# A nanobody against a DUF6950 domain-containing protein

The starting design was a 118-residue nanobody that sat with its framework face, CDR2 and CDR3 against a DUF6950 domain-containing protein from Rhodobacterales. All structures and outcomes here were predicted by computation; none was measured.

Target sequence: MTIAPERRPDWRERLRTYVLSNLSVPFRPGQHDCALFVAGAVREMTGHDFGKGWRGKYRSIKAGEALAQERGYDDHEAIFSRHLDPVEPSFARVGDVAAVETEAGTALGIVQGEAVYVLHVGGMAIVPREQMTRAYRV

Starting nanobody: EVQLVESGGGLVQPGGSLRLSCAASGYTVSTWSNGWYRQAPGKGREFVAAILVGGSTFYADSVKGRFTISRDNSKNTVYLQMNSLRAEDTAVYYCAAIPVPRSLRFYWGQGTQVTVSS

The two are predicted to dock like this:
Amino acid sequence: MTIAPERRPDWRERLRTYVLSNLSVPFRPGQHDCALFVAGAVREMTGHDFGKGWRGKYRSIKAGEALAQERGYDDHEAIFSRHLDPVEPSFARVGDVAAVETEAGTALGIVQGEAVYVLHVGGMAIVPREQMTRAYRV
Amino acid sequence: EVQLVESGGGLVQPGGSLRLSCAASGYTVSTWSNGWYRQAPGKGREFVAAILVGGSTFYADSVKGRFTISRDNSKNTVYLQMNSLRAEDTAVYYCAAIPVPRSLRFYWGQGTQVTVSS
């Protein structure tokens, strides 16, 4: 596993500003989707960009899944789970990466206290933290 | 069938107040996440407020302190109290429901117009 990125001293304000600026940005696979929203949040907090090399490389959810498989990832969660240490959901904190299981598959989000913020096709979903099934330390 | 019907929009002067209602059917409002979103002409749909299953509330910074989301479980209705309205609050306001944990699918109402002008 690669070395986990470290948070910047001002990560709280950077994350807050990033999340707020994304509340009205529409879902666009390959530009602004649940995985790329998470990658941008991690980049703001740490400077490390898990979304590098992905932005602009696909234009549908299905194409993004195919690209992940081509690059040796089982899914978009693996882009984060391969490089970040797992943490029990009950110990997840603000800024950690969360996975939320749905009937349509796994959605990724950012922990924000009592909730997980998940960019979904309808917009930014505010999900109870109790719904995350896996978490990864940032 | 999940249905959400918004009401309470209208024309109001800056500094005024409105209360939006979202009458829900086909689910119990206390068992899903519910929220309010708005869309100004030519812009994307913007998050305004949410109330989660446990009763916790969340707000966009632009409305924090002026808007309050609440619900009345006995009437199966979600509310948005909007105070100190500004011209930039002008938008169509949509009620939304998200059936967590099963799905992050949004169910939308038809929207109600709020216009803030002098």

Numbering is sequential along each chain and follows no antibody scheme. The interface centred on the target strand from Met124 to Pro128. Binder Phe47, Ala50, Leu52 and Phe58 gathered around target Ile126, while binder Tyr37 hydrogen-bonded to the backbone of target Met124. CDR3 reached target Thr102, Glu103, His120 and Gln131, and the framework also leaned on target Leu20, Leu23 and Ser24.

## CDR3 and CDR2 along the central strand

With p.Leu104Thr + p.Arg105Asn, the binder was predicted to grip the target worse. Binder Leu104 had rested against target Thr102, Val118 and His120, whereas Arg105 only grazed His120. The mutant could not be placed reliably. A smaller, more polar threonine may have served that partly hydrophobic patch poorly, but the edits were not separated.

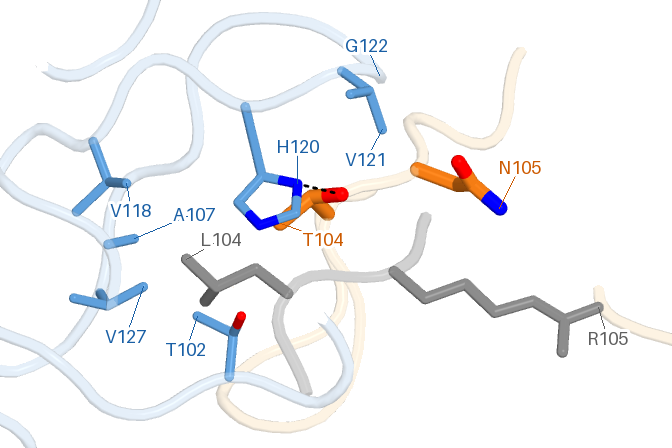
The p.Leu104Thr + p.Arg105Asn edits, old side chains gray and new ones orange, with target residues including Thr102, Val118 and His120 in blue. Dashes in these pictures mark polar contacts in a single prediction; the text follows the consensus of the predictions, so the two can differ.

In CDR2, p.Leu52Tyr disfavored modelled binding. Binder Leu52 had lain against target Ile126 and Pro128, and no dependable pose emerged with tyrosine. Its larger ring may have been hard to fit against that nonpolar surface.

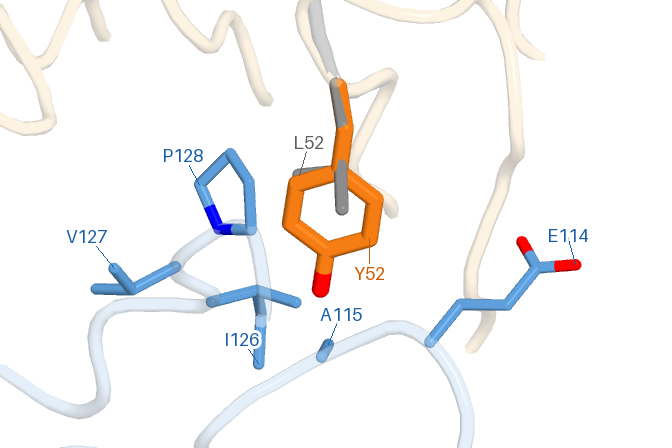
The p.Leu52Tyr mutant laid onto the earlier pose, near target Ile126, Val127 and Pro128.

Predicted binding by the p.Pro101Thr + p.Phe106Ser mutant trailed that of the running best, still the starting design. Binder Pro101 had touched target Gln131, and Phe106 had covered target Gly122, Gly123 and Ala125. The new pose was uncertain. Such small residues offer a flat bed for a ring, which serine cannot cover, though losing proline's rigidity may also have mattered.

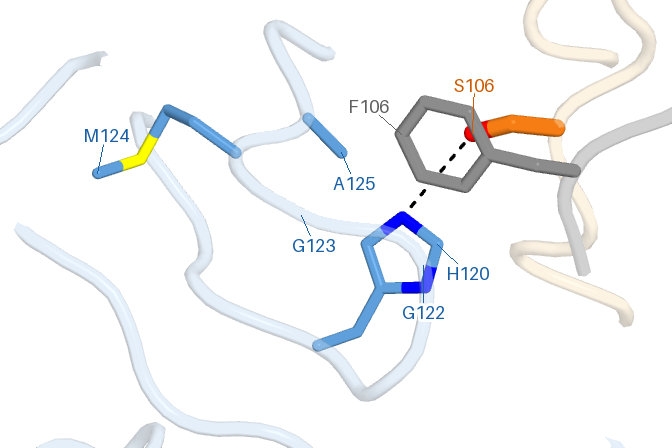
The p.Phe106Ser edit beside target Gly122, Gly123 and Ala125.

Once p.Val100Leu was introduced, binding was expected to increase, and this mutant became the running best. The binder's valine had contacted target Val127 and Pro128; leucine kept only Val127. A backbone hydrogen bond appeared between binder Gly44 and target Ser24, while binder Ser56 lost target Glu114 and binder Leu104 lost target Val118. These exchanges did not clearly explain the gain.

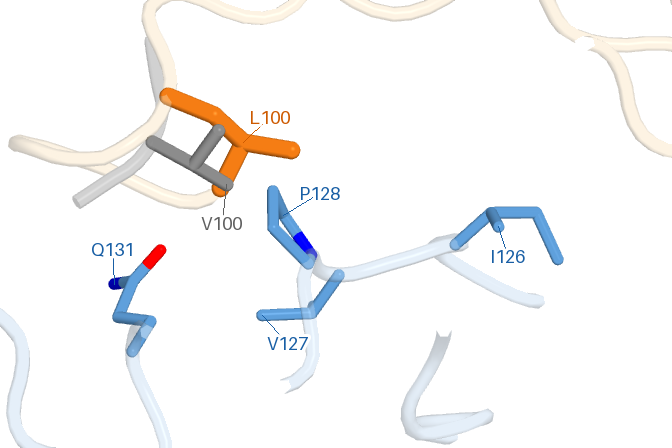
The p.Val100Leu edit beside target Val127, Pro128 and Gln131.

## The patch around target Thr102 and the CDR2 flank

Carrying p.Arg102Phe + p.Leu104Phe, the binder was predicted to attach far less firmly. In the running best, binder Arg102 formed a salt bridge with target Glu103, and Leu104 met target Thr102 and His120. The mutant had no trustworthy pose; lost charge, added bulk or both could have been responsible.

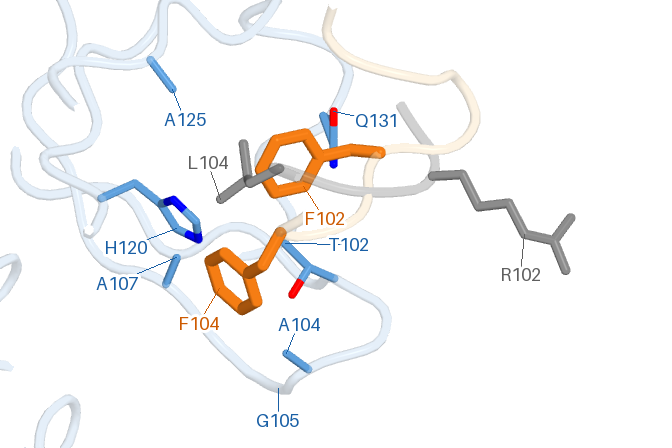
The p.Arg102Phe + p.Leu104Phe mutant laid onto the earlier pose, near target Thr102, His120 and Gln131.

With p.Phe58Asn + p.Leu104Ile, the computed grip was far worse. Binder Phe58 had covered target Glu114, Ala115 and Ile126, and Leu104 had met target Thr102 and His120. No reliable arrangement was found. Asparagine removed a broad nonpolar face and isoleucine moved a branch point, and this mutant alone could not apportion the loss.

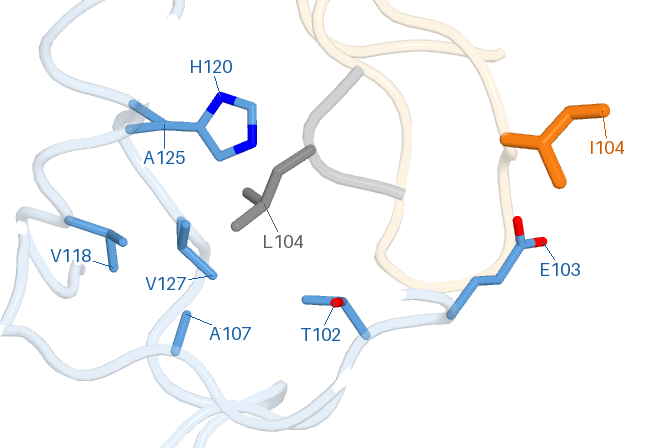
The p.Leu104Ile edit, with the mutant laid onto the earlier pose, near target Thr102, Val118 and His120.

The pair p.Val53Pro + p.Leu104Ile favored predicted binding and was carried forward. Binder Val53 had lacked a steady contact, whereas proline reached target Pro128. Binder Ile104 kept target Thr102 and His120, added Val100, Val118 and Val127, and paired its backbone with that of target Glu101. Binder Ser56 also regained target Glu114. Isoleucine suits extended backbones and valine-rich surfaces, and its acceptance here suggested that Asn58 had been the previous mutant's main liability.

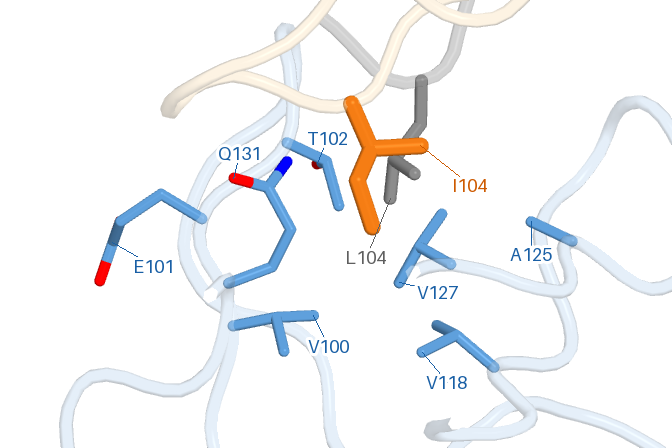
The p.Leu104Ile edit among target Val100, Glu101, Thr102, Val118 and Val127.

Modelled binding by p.Phe58Tyr + p.Ser103Arg surpassed that of the running best, and both edits were kept. Binder Tyr58 preserved the ring's contacts with target Ala115, Tyr117 and Ile126. Binder Ser103 had hydrogen-bonded to the backbone of target Glu103; arginine instead stretched along target Glu101, Thr102 and Glu103. A long cationic side chain plausibly suited this acidic stretch even without a salt bridge, although neither edit was tested alone.

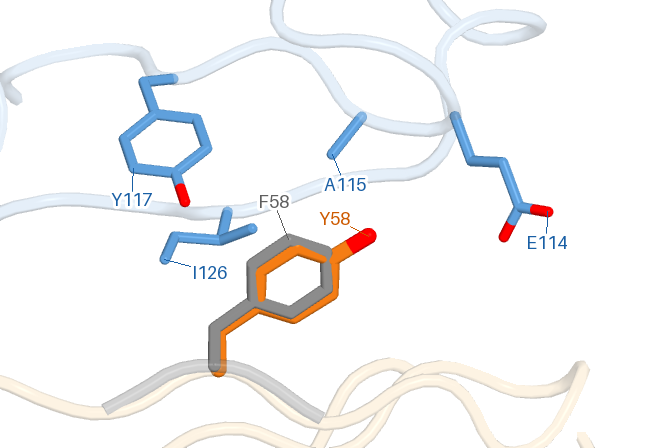
The p.Phe58Tyr edit beside target Ala115, Tyr117 and Ile126.

Once p.Arg102Gln + p.Phe106Ser was introduced, binding was expected to fall steeply. Binder Arg102 had bonded to target Gln131 through its backbone, and Phe106 had lain on target His120, Gly122 and Ala125. The mutant's position was unresolved. Glutamine could in principle keep a backbone bond, so suspicion fell on the missing ring, as in the earlier Ser106 mutant.

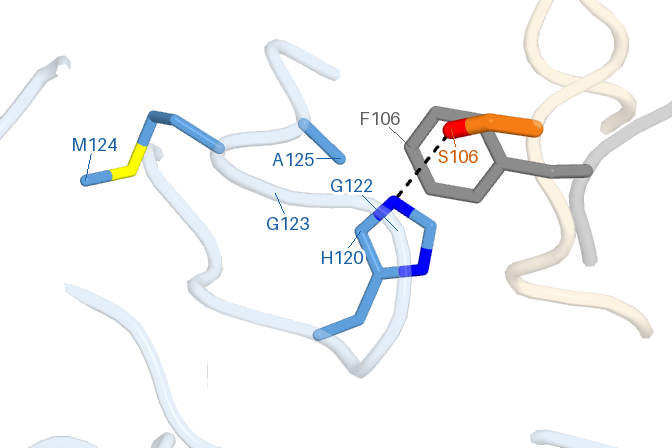
The p.Phe106Ser edit near target His120, Gly122 and Ala125.

Carrying p.Arg103Asn + p.Ile104Tyr, the binder was modelled as attaching far less firmly. Binder Asn103 kept only target Glu103 of arginine's partners. Binder Tyr104 reached target Ala107, Val118 and His120 but gave up target Val100 and the backbone pairing with Glu101 and Glu103. The ring may have pulled the loop out of register, at a cost its new contacts could not repay.

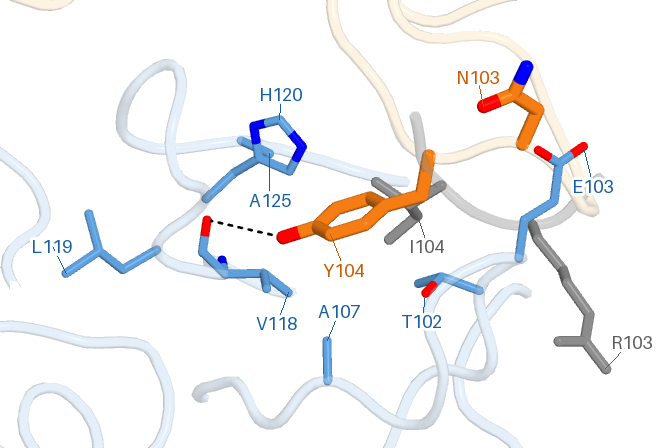
The p.Arg103Asn + p.Ile104Tyr edits near target Thr102, Glu103, Val118 and His120.

## The rim at target Glu114 and Gln131 and the strand between

With p.Gly54Ser + p.Arg102Gly, the binder was predicted to grip better, giving a new running best. Binder Gly54 had made no steady contact, but serine hydrogen-bonded to target Glu114, as binder Tyr58 now did too. Binder Gly102 retained the backbone bond to target Gln131, suggesting that the arginine side chain had become dispensable. Hydroxyls gathering around a carboxylate offered a reasonable explanation, though glycine's flexibility might have contributed.

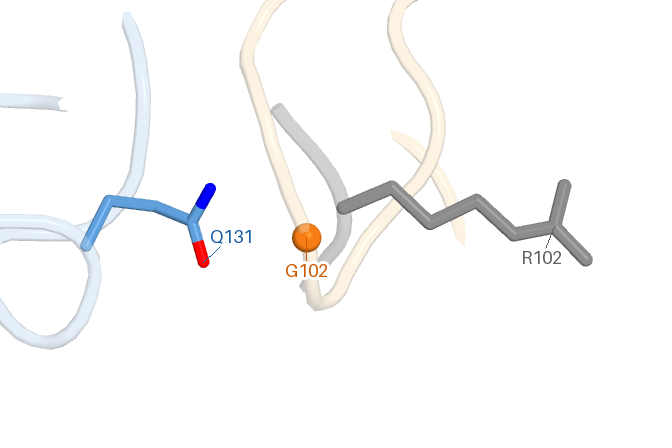
The p.Arg102Gly edit beside target Gln131.

The pair p.Tyr58Lys + p.Phe106Gln strongly disfavored computed binding. Binder Tyr58 had bonded to target Glu114 and rested on Ala115, Tyr117 and Ile126, while binder Phe106 covered target His120 and Ala125. No convincing pose remained. Flexible polar side chains apparently could not replace both rings, despite lysine's potential attraction to the glutamate.

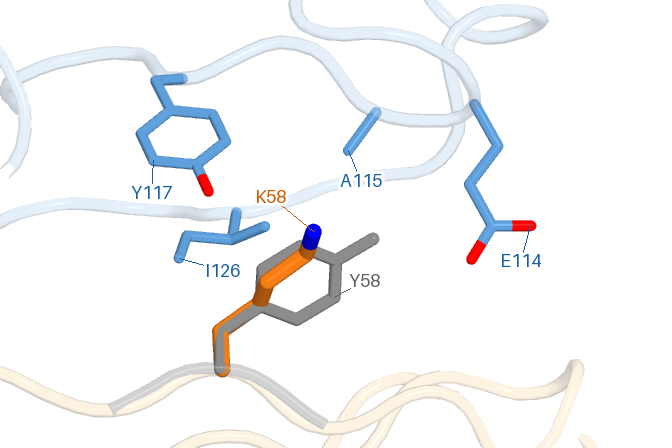
The p.Tyr58Lys edit, with the mutant laid onto the earlier pose, near target Glu114, Tyr117 and Ile126.

Predicted binding by the CDR1 mutant p.Ser33Thr resembled that of the running best, which stayed unchanged. Binder Ser33 had only brushed target Ile126, Val127 and Pro128; threonine hydrogen-bonded to the Ile126 backbone. Contacts elsewhere came and went, with binder Phe47 gaining target Ser24 and losing Met124, so the effects may have cancelled.

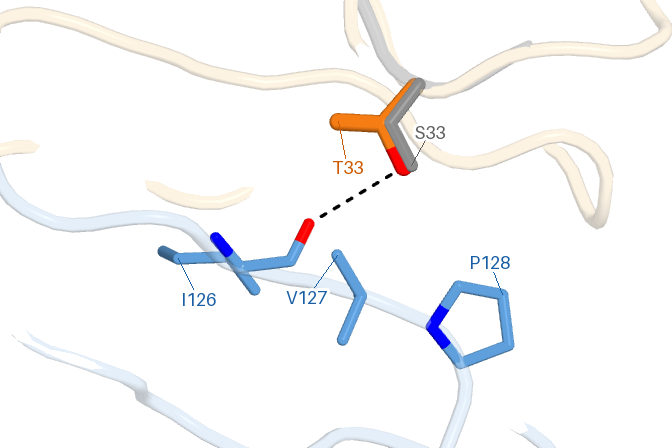
The p.Ser33Thr edit beside target Ile126, Val127 and Pro128.

Once p.Gly102His was introduced, binding was expected to stay level, and glycine was retained. Both binder residues made the same backbone hydrogen bond to target Gln131, consistent with this position now working mainly through its main chain.

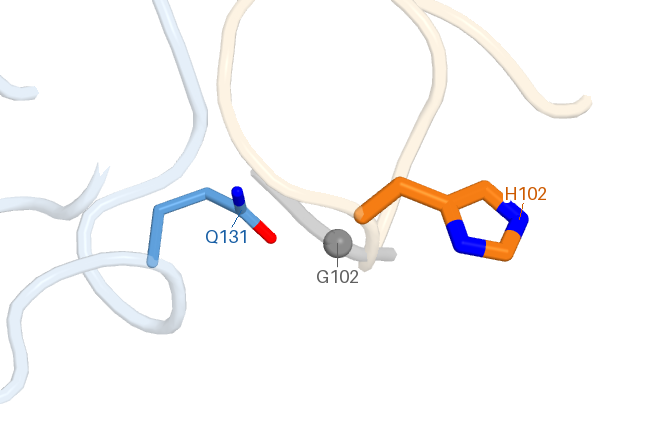
The p.Gly102His edit beside target Gln131.

Carrying p.Ser54Arg + p.Tyr58His, the binder was predicted to attach about as firmly, and neither edit was kept. Binder Arg54 replaced serine's hydrogen bond to target Glu114 with a salt bridge. Binder His58 lost target Glu114 and Ala115 but stayed against Tyr117 and Ile126, hydrogen-bonding to the former. Unlike asparagine or lysine, histidine preserved a flat ring, which may explain why it was tolerated.

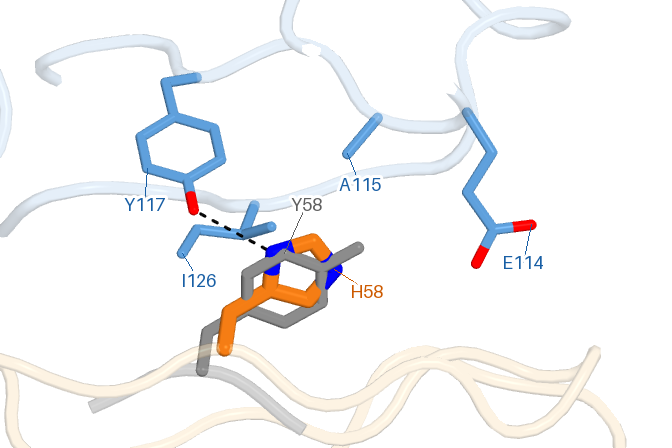
The p.Tyr58His edit near target Glu114, Tyr117 and Ile126.

## The end of CDR2 and the span of CDR3

With p.Tyr59Gly + p.Pro99Arg, the modelled grip improved, and this mutant became the running best. Binder Pro99 had no consistent partner, whereas arginine formed a salt bridge with target Glu103. Binder Tyr59 had merely skimmed target Leu20 and Leu23, and glycine still skimmed Leu23. The new charge pair was the most visible explanation, but both edits also loosened the backbone, and their effects were not isolated.

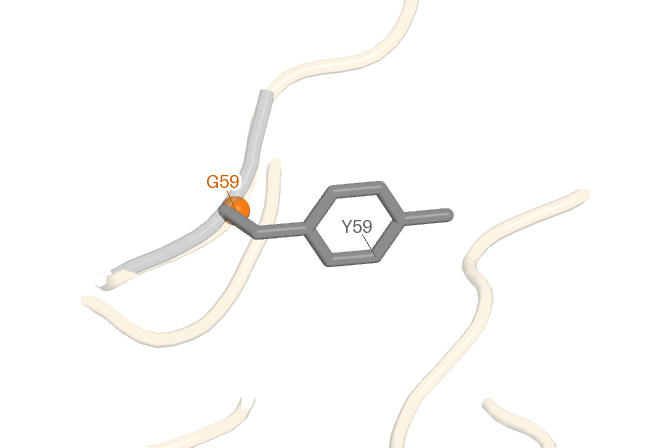
The p.Tyr59Gly edit, with no target residue close enough to be drawn.

Within CDR3, p.Leu100Val + p.Ile104Leu had a neutral influence on predicted binding and was not adopted. Binder Val100 kept target Val127, Pro128 and Gln131, adding a backbone bond to Gln131. Binder Leu104 kept isoleucine's packing and its backbone pairing with target Glu101 and Glu103, and also reached Val127 and Gln131. In this remodelled loop, the original aliphatic pair apparently served about equally well.

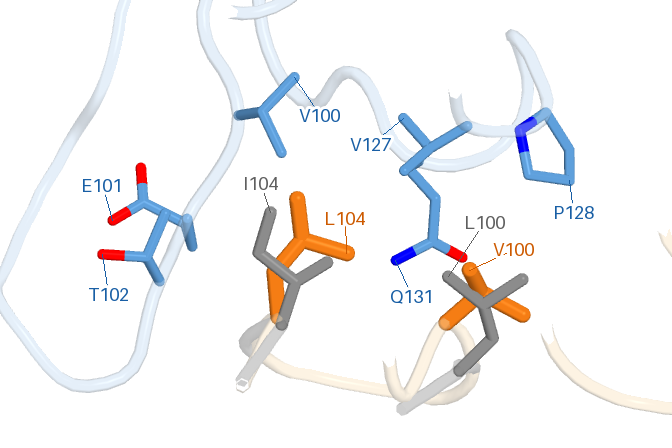
The p.Leu100Val + p.Ile104Leu edits among target Val100, Thr102, Val127, Pro128 and Gln131.

Computed binding by p.Tyr58Phe + p.Pro101Arg resembled that of the running best, which was retained. Binder Phe58 lost the hydrogen bond to target Glu114 but still covered Tyr117 and Ile126. Binder Pro101 had only glanced against target Gln131, and arginine found no lasting partner. The ring at binder position 58 therefore seemed more important than its hydroxyl.

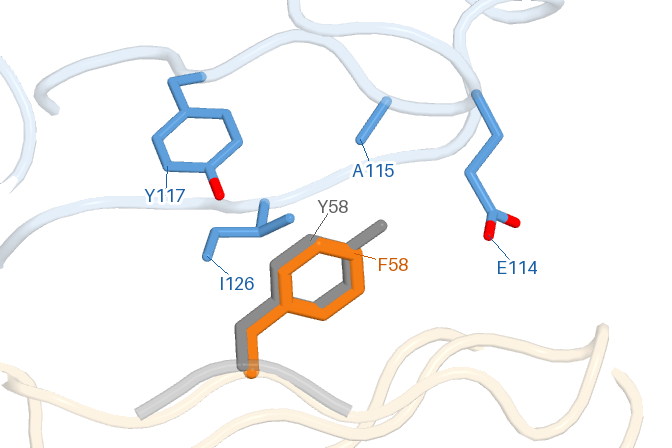
The p.Tyr58Phe edit near target Glu114, Tyr117 and Ile126.

## The whole interface

The best design overall carried p.Val53Pro + p.Gly54Ser + p.Phe58Tyr + p.Tyr59Gly + p.Pro99Arg + p.Val100Leu + p.Arg102Gly + p.Ser103Arg + p.Leu104Ile. It was predicted to bind far better than the start, with a confidently modelled interface.

Final nanobody: EVQLVESGGGLVQPGGSLRLSCAASGYTVSTWSNGWYRQAPGKGREFVAAILPSGSTYGADSVKGRFTISRDNSKNTVYLQMNSLRAEDTAVYYCAAIRLPGRIRFYWGQGTQVTVSS

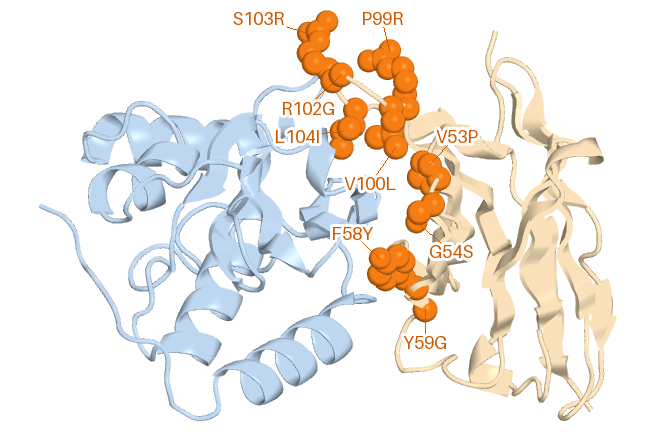
The final complex, target pale blue and binder pale orange, with side chains that differ from the start as orange spheres.

The predictions favored a nonpolar cover over target Ala125 to Pro128, supplied by binder Phe47, Ala50, Leu52, Pro53, Ile98 and an aliphatic residue at 100. Binder Ser33 and Tyr37 hydrogen-bonded to that strand's backbone. Binder position 58 did best with a ring, whether tyrosine, phenylalanine or histidine, and 106 with its phenylalanine, although both were only edited in combination. At binder 104, isoleucine or leucine could nestle against target Val100 and Thr102 while the backbone paired with target Glu101 and Glu103.

Around this core, the predictions favored partners for the target's glutamates: hydrogen-bond donors at binder 54 and 56 facing Glu114, and arginines at binder 99, 103 and 105 along Glu101 to Glu103. Binder 102 accepted glycine or histidine. The mutants predicted to bind worse were those with tyrosine at 52, threonine or an aromatic residue at 104, or a polar, ringless side chain at 58 or 106, so those are the choices to avoid.